Design review of a minibinder against FlaR

The target was the DNA topology modulation protein FlaR from Eubacteriales.

Target sequence: MKITVLGYAGSGKTYLSDYISEKKNIPVLHLDEIKWDKEWNPIDDSLVLPQVSDFMAKDRWIIDGYYKYLFYDERLEKADMIVLLLLPRLTCFYRAVKRTKSRRQDGYKNDLNRWFVKFTLFGCRNKERRQSYAEIVEKYKDKTIVLKSQRQVSEFMKSI

Starting binder sequence: MTEKQKKRVEKQIEYAEKRFEKYKKEYGKNTSESKEIKEALKEARKLLKKESDAFNIRDLVREILEQM

Here is the predicted structure of the unmutated complex.
Amino acid sequence: MKITVLGYAGSGKTYLSDYISEKKNIPVLHLDEIKWDKEWNPIDDSLVLPQVSDFMAKDRWIIDGYYKYLFYDERLEKADMIVLLLLPRLTCFYRAVKRTKSRRQDGYKNDLNRWFVKFTLFGCRNKERRQSYAEIVEKYKDKTIVLKSQRQVSEFMKSI
Amino acid sequence: MTEKQKKRVEKQIEYAEKRFEKYKKEYGKNTSESKEIKEALKEARKLLKKESDAFNIRDLVREILEQM
Repeated sequence: MKITVLGYAGSGKTYLSDYISEKKNIPVLHLDEIKWDKEWNPIDDSLVLPQVSDFMAKDRWIIDGYYKYLFYDERLEKADMIVLLLLPRLTCFYRAVKRTKSRRQDGYKNDLNRWFVKFTLFGCRNKERRQSYAEIVEKYKDKTIVLKSQRQVSEFMKSI
Repeated sequence: MTEKQKKRVEKQIEYAEKRFEKYKKEYGKNTSESKEIKEALKEARKLLKKESDAFNIRDLVREILEQM
């Protein structure tokens, strides 16, 4: 079983991917985790790309993250199931704010908070991003699950 | 922000800026996504100049890279 998980910023992709991994005993790769070393230095593409391709060679996998330069088209094609977390702006916004508050509450106070609000509500839903998700639904209709509400996410989690 | 954190964050922004140059060559510079990435990179630089929290800048750079 090969699963690709995508969705808007703040939609809970990581949480859902971890849930499926634990429930079904399927290895998960969070693309955010292999792009950075322990010191949060970026890792060169020449080192990251082989890690992603090696992971994709497994018989079972879950991969979460957009990162079009990390085998995006292959992740879609090779997946048995594509899960799109297309939750409403406000749901994603509240999650993003809660996550930010729980990790850092004093640092950037003014400007990053404004940018995060703008990005969560509008930026991550730009024309190209929305078109890419629409293309997935059209091209991979038979293997794509679209989750547009927390209720649908919860029902999906119960069904697996 | 410490001087060590400042240097680290600058390298993160530089990496994302280099990745964005490759992105523009592949997808064009005038798409709404390219304009969003450009604005986000400018914001990351602005926050660095203000010496905002290094973890907030790191998270912004992560989101920028994820979009590419």

All structures and binding effects here were computed, with no experimental measurements.

Predicted binding with E43R held. The binder's arginine lay against the target's Trp115 as the glutamate had, suggesting that this contact was indifferent to charge. The change was not kept.

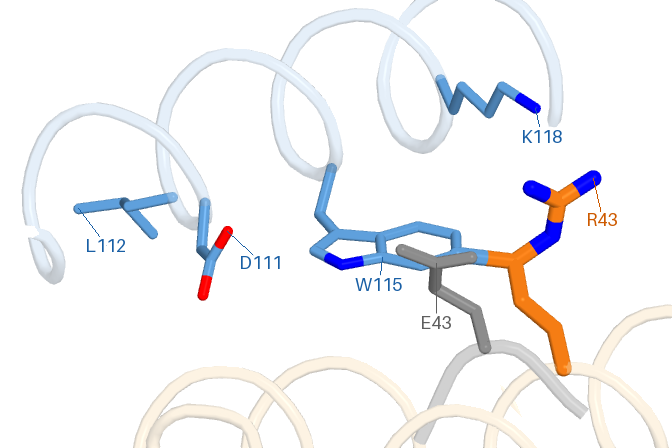
E43R near the target's Trp115 and Lys118, with the old side chain gray, the new one orange and target residues blue. In every panel, a dashed line is a polar contact in that particular model; only those that persist from model to model count as bonds in the text.

Swapping in R19Q/Y27F/R58E left a much weaker predicted binder. The binder's Gln19 made a hydrogen bond to the target's Asp45 in place of a salt bridge, and its Glu58 lost contact with the target's Trp40, while Phe27 still met the target's Lys68. Either loss could have contributed, and the starting design stood.

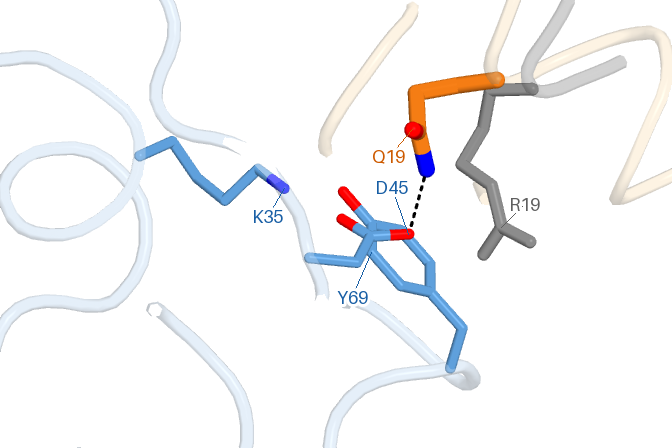
R19Q with the target's Lys35, Asp45 and Tyr69.

The computed effect of D53R on binding was neutral. The binder's loop aspartate had only grazed the target, whereas arginine rested on the target's Tyr108 and formed a salt bridge with its Asp106. The added contacts brought no clear benefit, and the change was dropped.

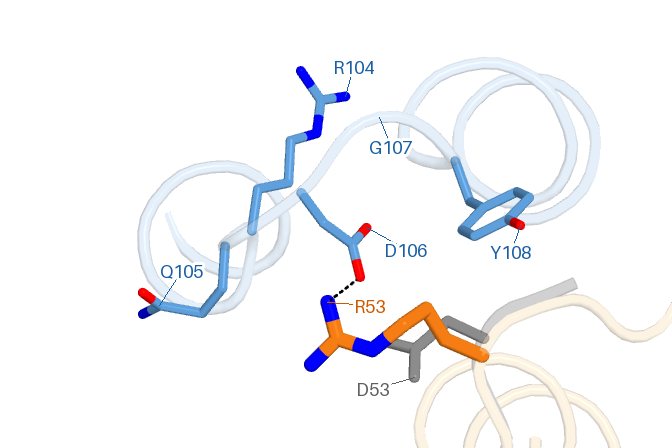
D53R beside the target's loop from Arg104 to Tyr108.

For R62K, modelled binding held steady against the best design so far. Lysine kept the packing on the target's Asp32 and Trp40, added a salt bridge to Asp32 and no longer crowded the positive charge of its Arg103. This apparently better fit made no difference, and it was not adopted.

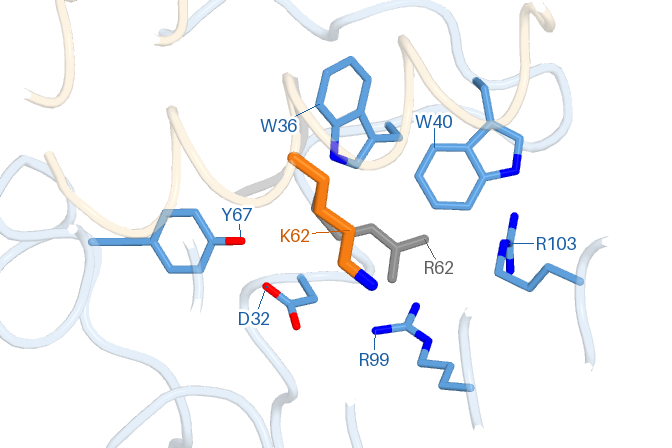
R62K among the target's Asp32, Trp36, Trp40 and Arg103.

With F55G introduced, predicted affinity was essentially unchanged. The binder's phenylalanine had merely brushed the target's Arg104, so there was probably little to lose. The mutant was set aside.

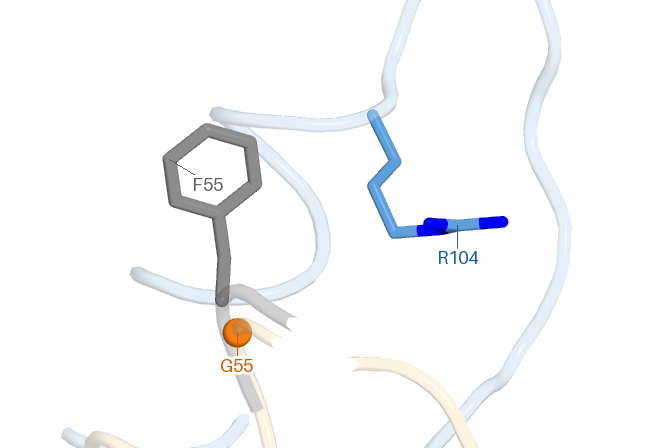
F55G next to the target's Arg104.

Predicted binding with L47K/E66Y/M68F worsened sharply, and the mutant could not be placed reliably on the target. The binder's Leu47 had been peripheral, but its Glu66 had hydrogen-bonded to the backbone of the target's Tyr66 and Tyr67 and paired with Arg129. Its Met68 had rested on the target's Tyr69. Aromatic rings may have disrupted this end of the binder, though no change was tested alone.

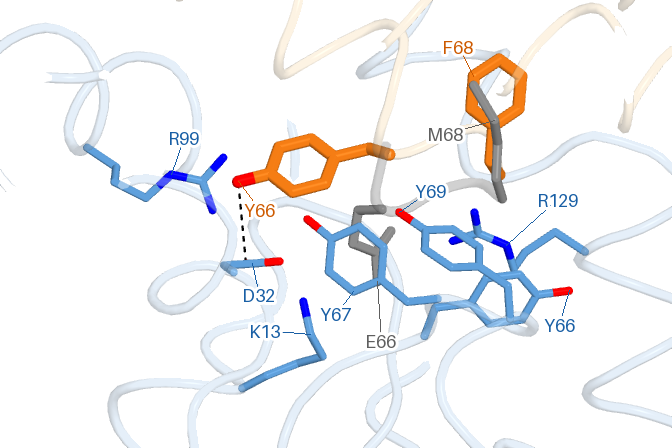
E66Y and M68F near the target's Tyr66, Tyr67, Tyr69 and Arg129.

Swapping in A40T gave an equally good binder in the predictions. Threonine kept the contact with the target's Trp115 and added a hydrogen bond to it, while the binder's Arg62 slipped off the target's Trp40. Alanine stayed.

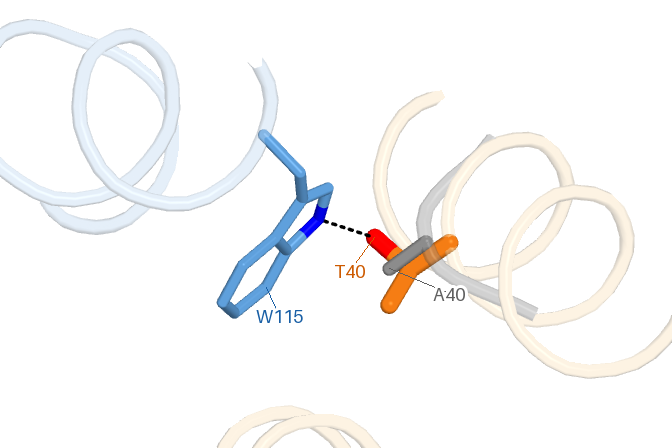
A40T against the target's Trp115.

The computed effect of R19Q/F55W/E66L on binding was strongly negative, and no dependable complex emerged. The changes removed the charges that had paired with the target's Asp45 and Arg129, and enlarged a marginal binder side chain. Losing Arg19 and losing Glu66 had now each accompanied a large decline twice, making both suspects.

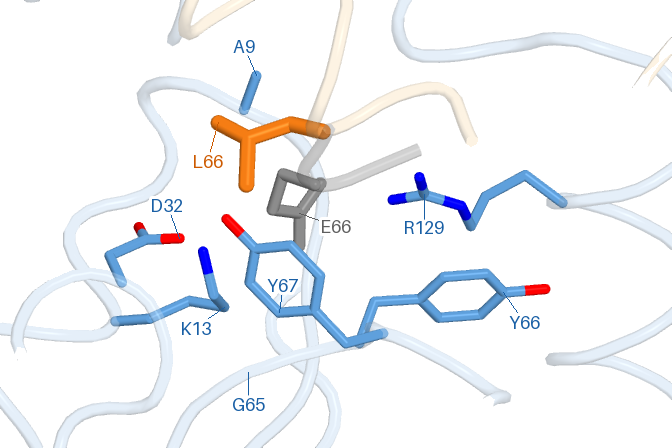
E66L with the target's Tyr66, Tyr67 and Arg129.

For E43L/R58F/Q67Y, predicted binding stayed level with the best design so far. The binder's Leu43 spread from the target's Trp115 onto Asp111 and Leu112, its Phe58 lay against the target's Trp36 and Trp40, and its Tyr67 reached beyond the target's Phe119 to Cys124 and Arg129. Lost contacts with the target's Glu128 and Asp32 may have offset the extra packing. Nothing was carried forward.

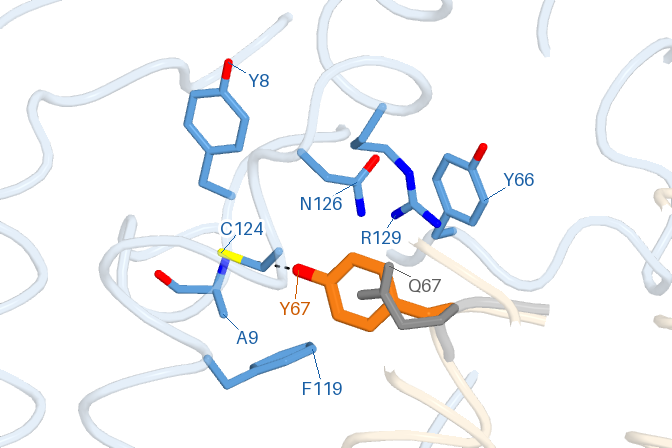
Q67Y near the target's Phe119, Cys124 and Arg129.

With Y27E/R58D/R62E introduced, predicted affinity fell steeply, leaving no trustworthy binding arrangement. Acids replaced the binder's tyrosine on the target's Lys68 and both arginines on its Trp40. Carboxylates were plausibly a poor match for that ring and the nearby target Asp32, whatever they relieved at Arg103.

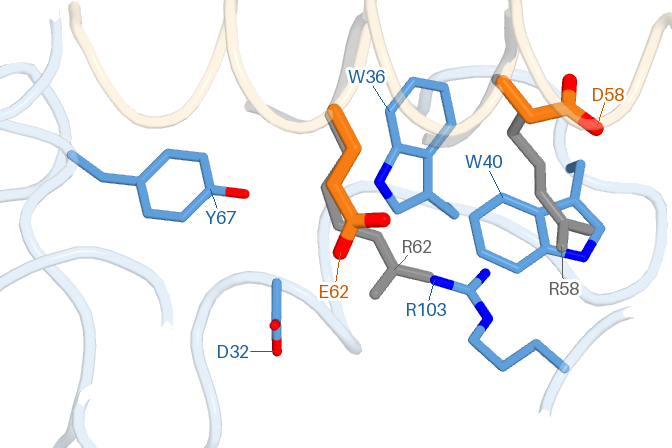
R62E and R58D around the target's Asp32, Trp36, Trp40 and Arg103.

Modelled binding with E43I/R58N/M68H worsened greatly, again without a credible complex. The original side chains had touched the target's Trp115, Trp40 and Tyr69, respectively. Since binder position 43 had tolerated arginine and leucine, shortening Arg58 or replacing Met68 seemed the likelier cause.

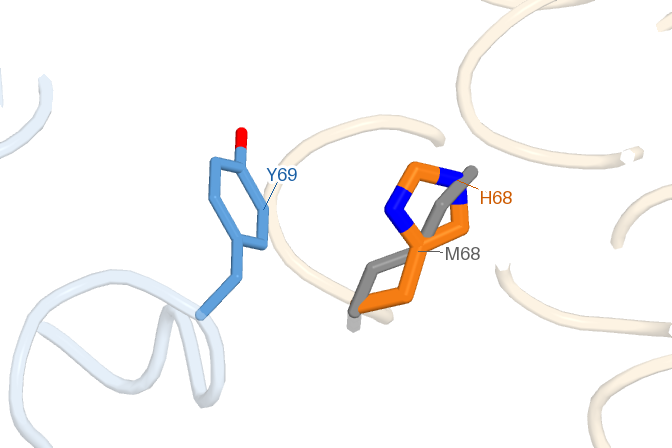
M68H beside the target's Tyr69.

Swapping in N56D/R62M/Q67E left a weaker predicted binder. The binder's Asp56 traded packing on the target's Tyr108 and Leu112 for a salt bridge to Arg104, and its Met62 added contact with the target's Trp36. Its Glu67 paired with the target's Arg129, while its Glu66 lost that partner and sat near the target's like-charged Asp32. The neighbouring acids may have competed, and the mutant was dropped.

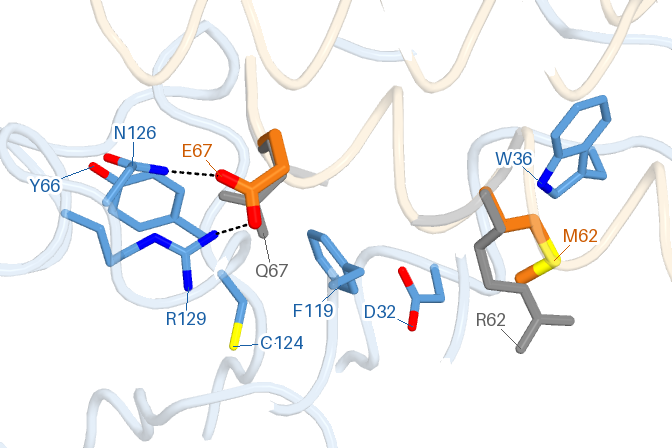
Q67E and R62M with the target's Asp32, Trp36, Phe119 and Arg129.

The predicted effect of Y15I/L60Q/E63R on binding was neutral. The binder's Ile15 still touched the target's Pro42 but lost tyrosine's hydrogen bonds to Lys35, Ile43 and Asp45. Its Gln60 stayed on the target's Trp115, and its Arg63 extended from the target's Phe119 across Trp115 and Phe116. Gains and losses may have cancelled, and the starting design remained.

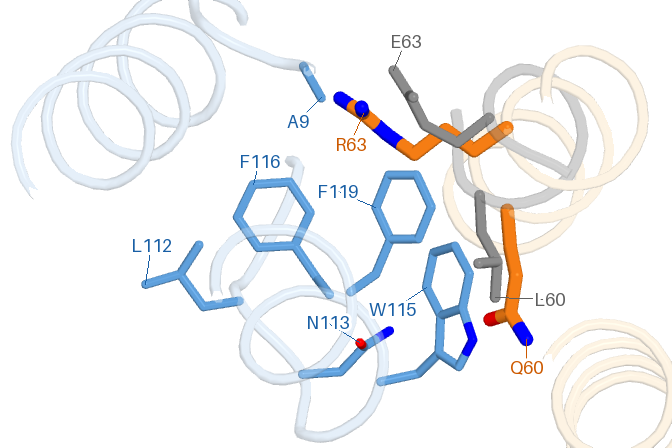
E63R and L60Q against the target's Trp115, Phe116 and Phe119.

For E36M/E43N/L60I, predicted binding improved, and this became the best design so far. The binder's Met36 added the target's Phe119 to glutamate's contact with Gly123. Its Ile60 stayed on the target's Trp115, now joined by its Ile64, while Asn43 made only glancing contact. Removing two acids from this aromatic patch plausibly helped, but the credit could not be divided.

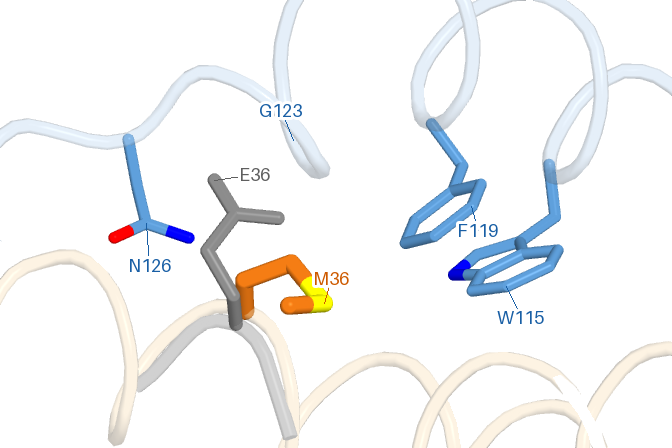
E36M near the target's Trp115, Phe119 and Gly123.

With Y15I/E33R/Q67E added to that design, predicted affinity fell. The binder's Ile15 again gave up hydrogen bonds to the target's Lys35 and Asp45, and its Arg33 brought positive charge close to the target's Arg129. Its Glu67 formed a salt bridge with that arginine but left the target's Phe119 and Cys124. Both mutants containing Q67E had now declined despite this bridge, and these changes were discarded.

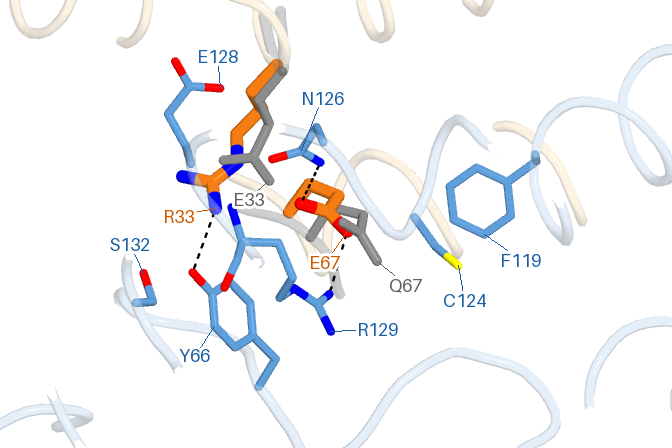
E33R and Q67E around the target's Phe119, Asn126, Glu128 and Arg129.

Predicted binding with E63N improved, and the change was kept. In the best design so far, the binder's Glu63 had paired with the target's Arg99 and touched its Phe119. Asparagine gave up the salt bridge and nestled against both Trp115 and Phe119. A small neutral side chain probably suited these rings better, since a charge is costly to shield from water.

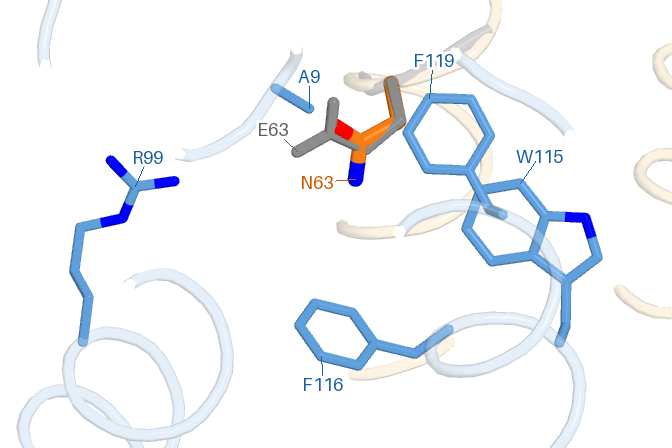
E63N with the target's Arg99, Trp115, Phe116 and Phe119.

Swapping in E33T/A40G/R62Q gave a stronger predicted binder, and all three changes were kept. The binder's Thr33 hydrogen-bonded to the target's Asn126 and Glu128 without placing an acid beside the latter, while its Gly40 largely withdrew from the target's Trp115. Its Gln62 shed the charge near the target's Arg103, touched Asp32 and hydrogen-bonded to Trp36. Less repulsion may have helped, though R62K had also eased it at Arg103 without benefit, and no change was isolated.

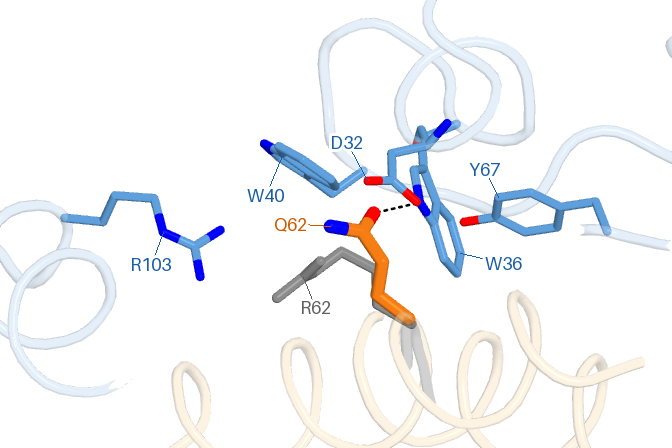
R62Q among the target's Asp32, Trp36, Trp40 and Arg103.

This last mutant was the best overall, with a confidently modelled interface and far better predicted binding than the start. It carried E33T/E36M/A40G/E43N/L60I/R62Q/E63N.

Final binder sequence: MTEKQKKRVEKQIEYAEKRFEKYKKEYGKNTSTSKMIKEGLKNARKLLKKESDAFNIRDIVQNILEQM

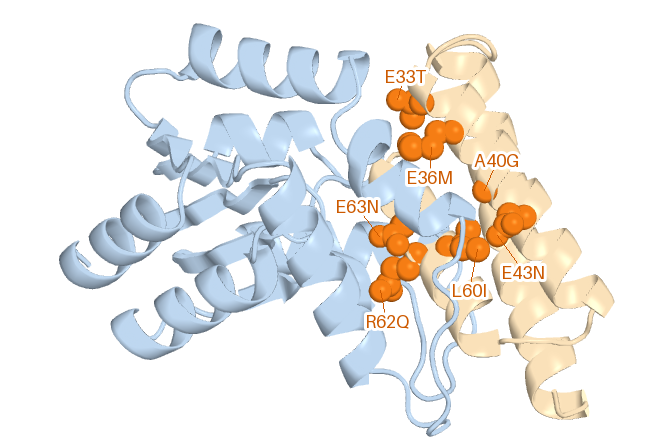
The final complex, with the target pale blue, the binder pale orange and the changed side chains as orange spheres.

The predictions favored uncharged side chains over the target's Trp115 and Phe119: hydrophobic ones at binder positions 36, 60 and 64, and small amides at 43 and 63. Only Asn63 showed its benefit as a single change. Neutral hydrogen-bonding residues also featured in the best design, with binder Thr33 at the target's Asn126 and Glu128, and binder Gln62 at its Trp36.

They also favored keeping binder Arg19 on the target's Asp45, binder Glu66 on its Tyr66, Tyr67 and Arg129, binder Met68 on its Tyr69, and a large side chain, arginine or phenylalanine, at binder position 58 over its Trp40. That evidence came from combined changes, as did the cautions against replacing binder Tyr27 and against acids at binder positions 58, 62 and 67. Adding a lone salt bridge or hydrogen bond at binder positions 40, 53 or 62 brought no predicted gain. Overall, the predictions favored preserving the existing charged anchors while clearing charge from the surface facing Trp115 and Phe119.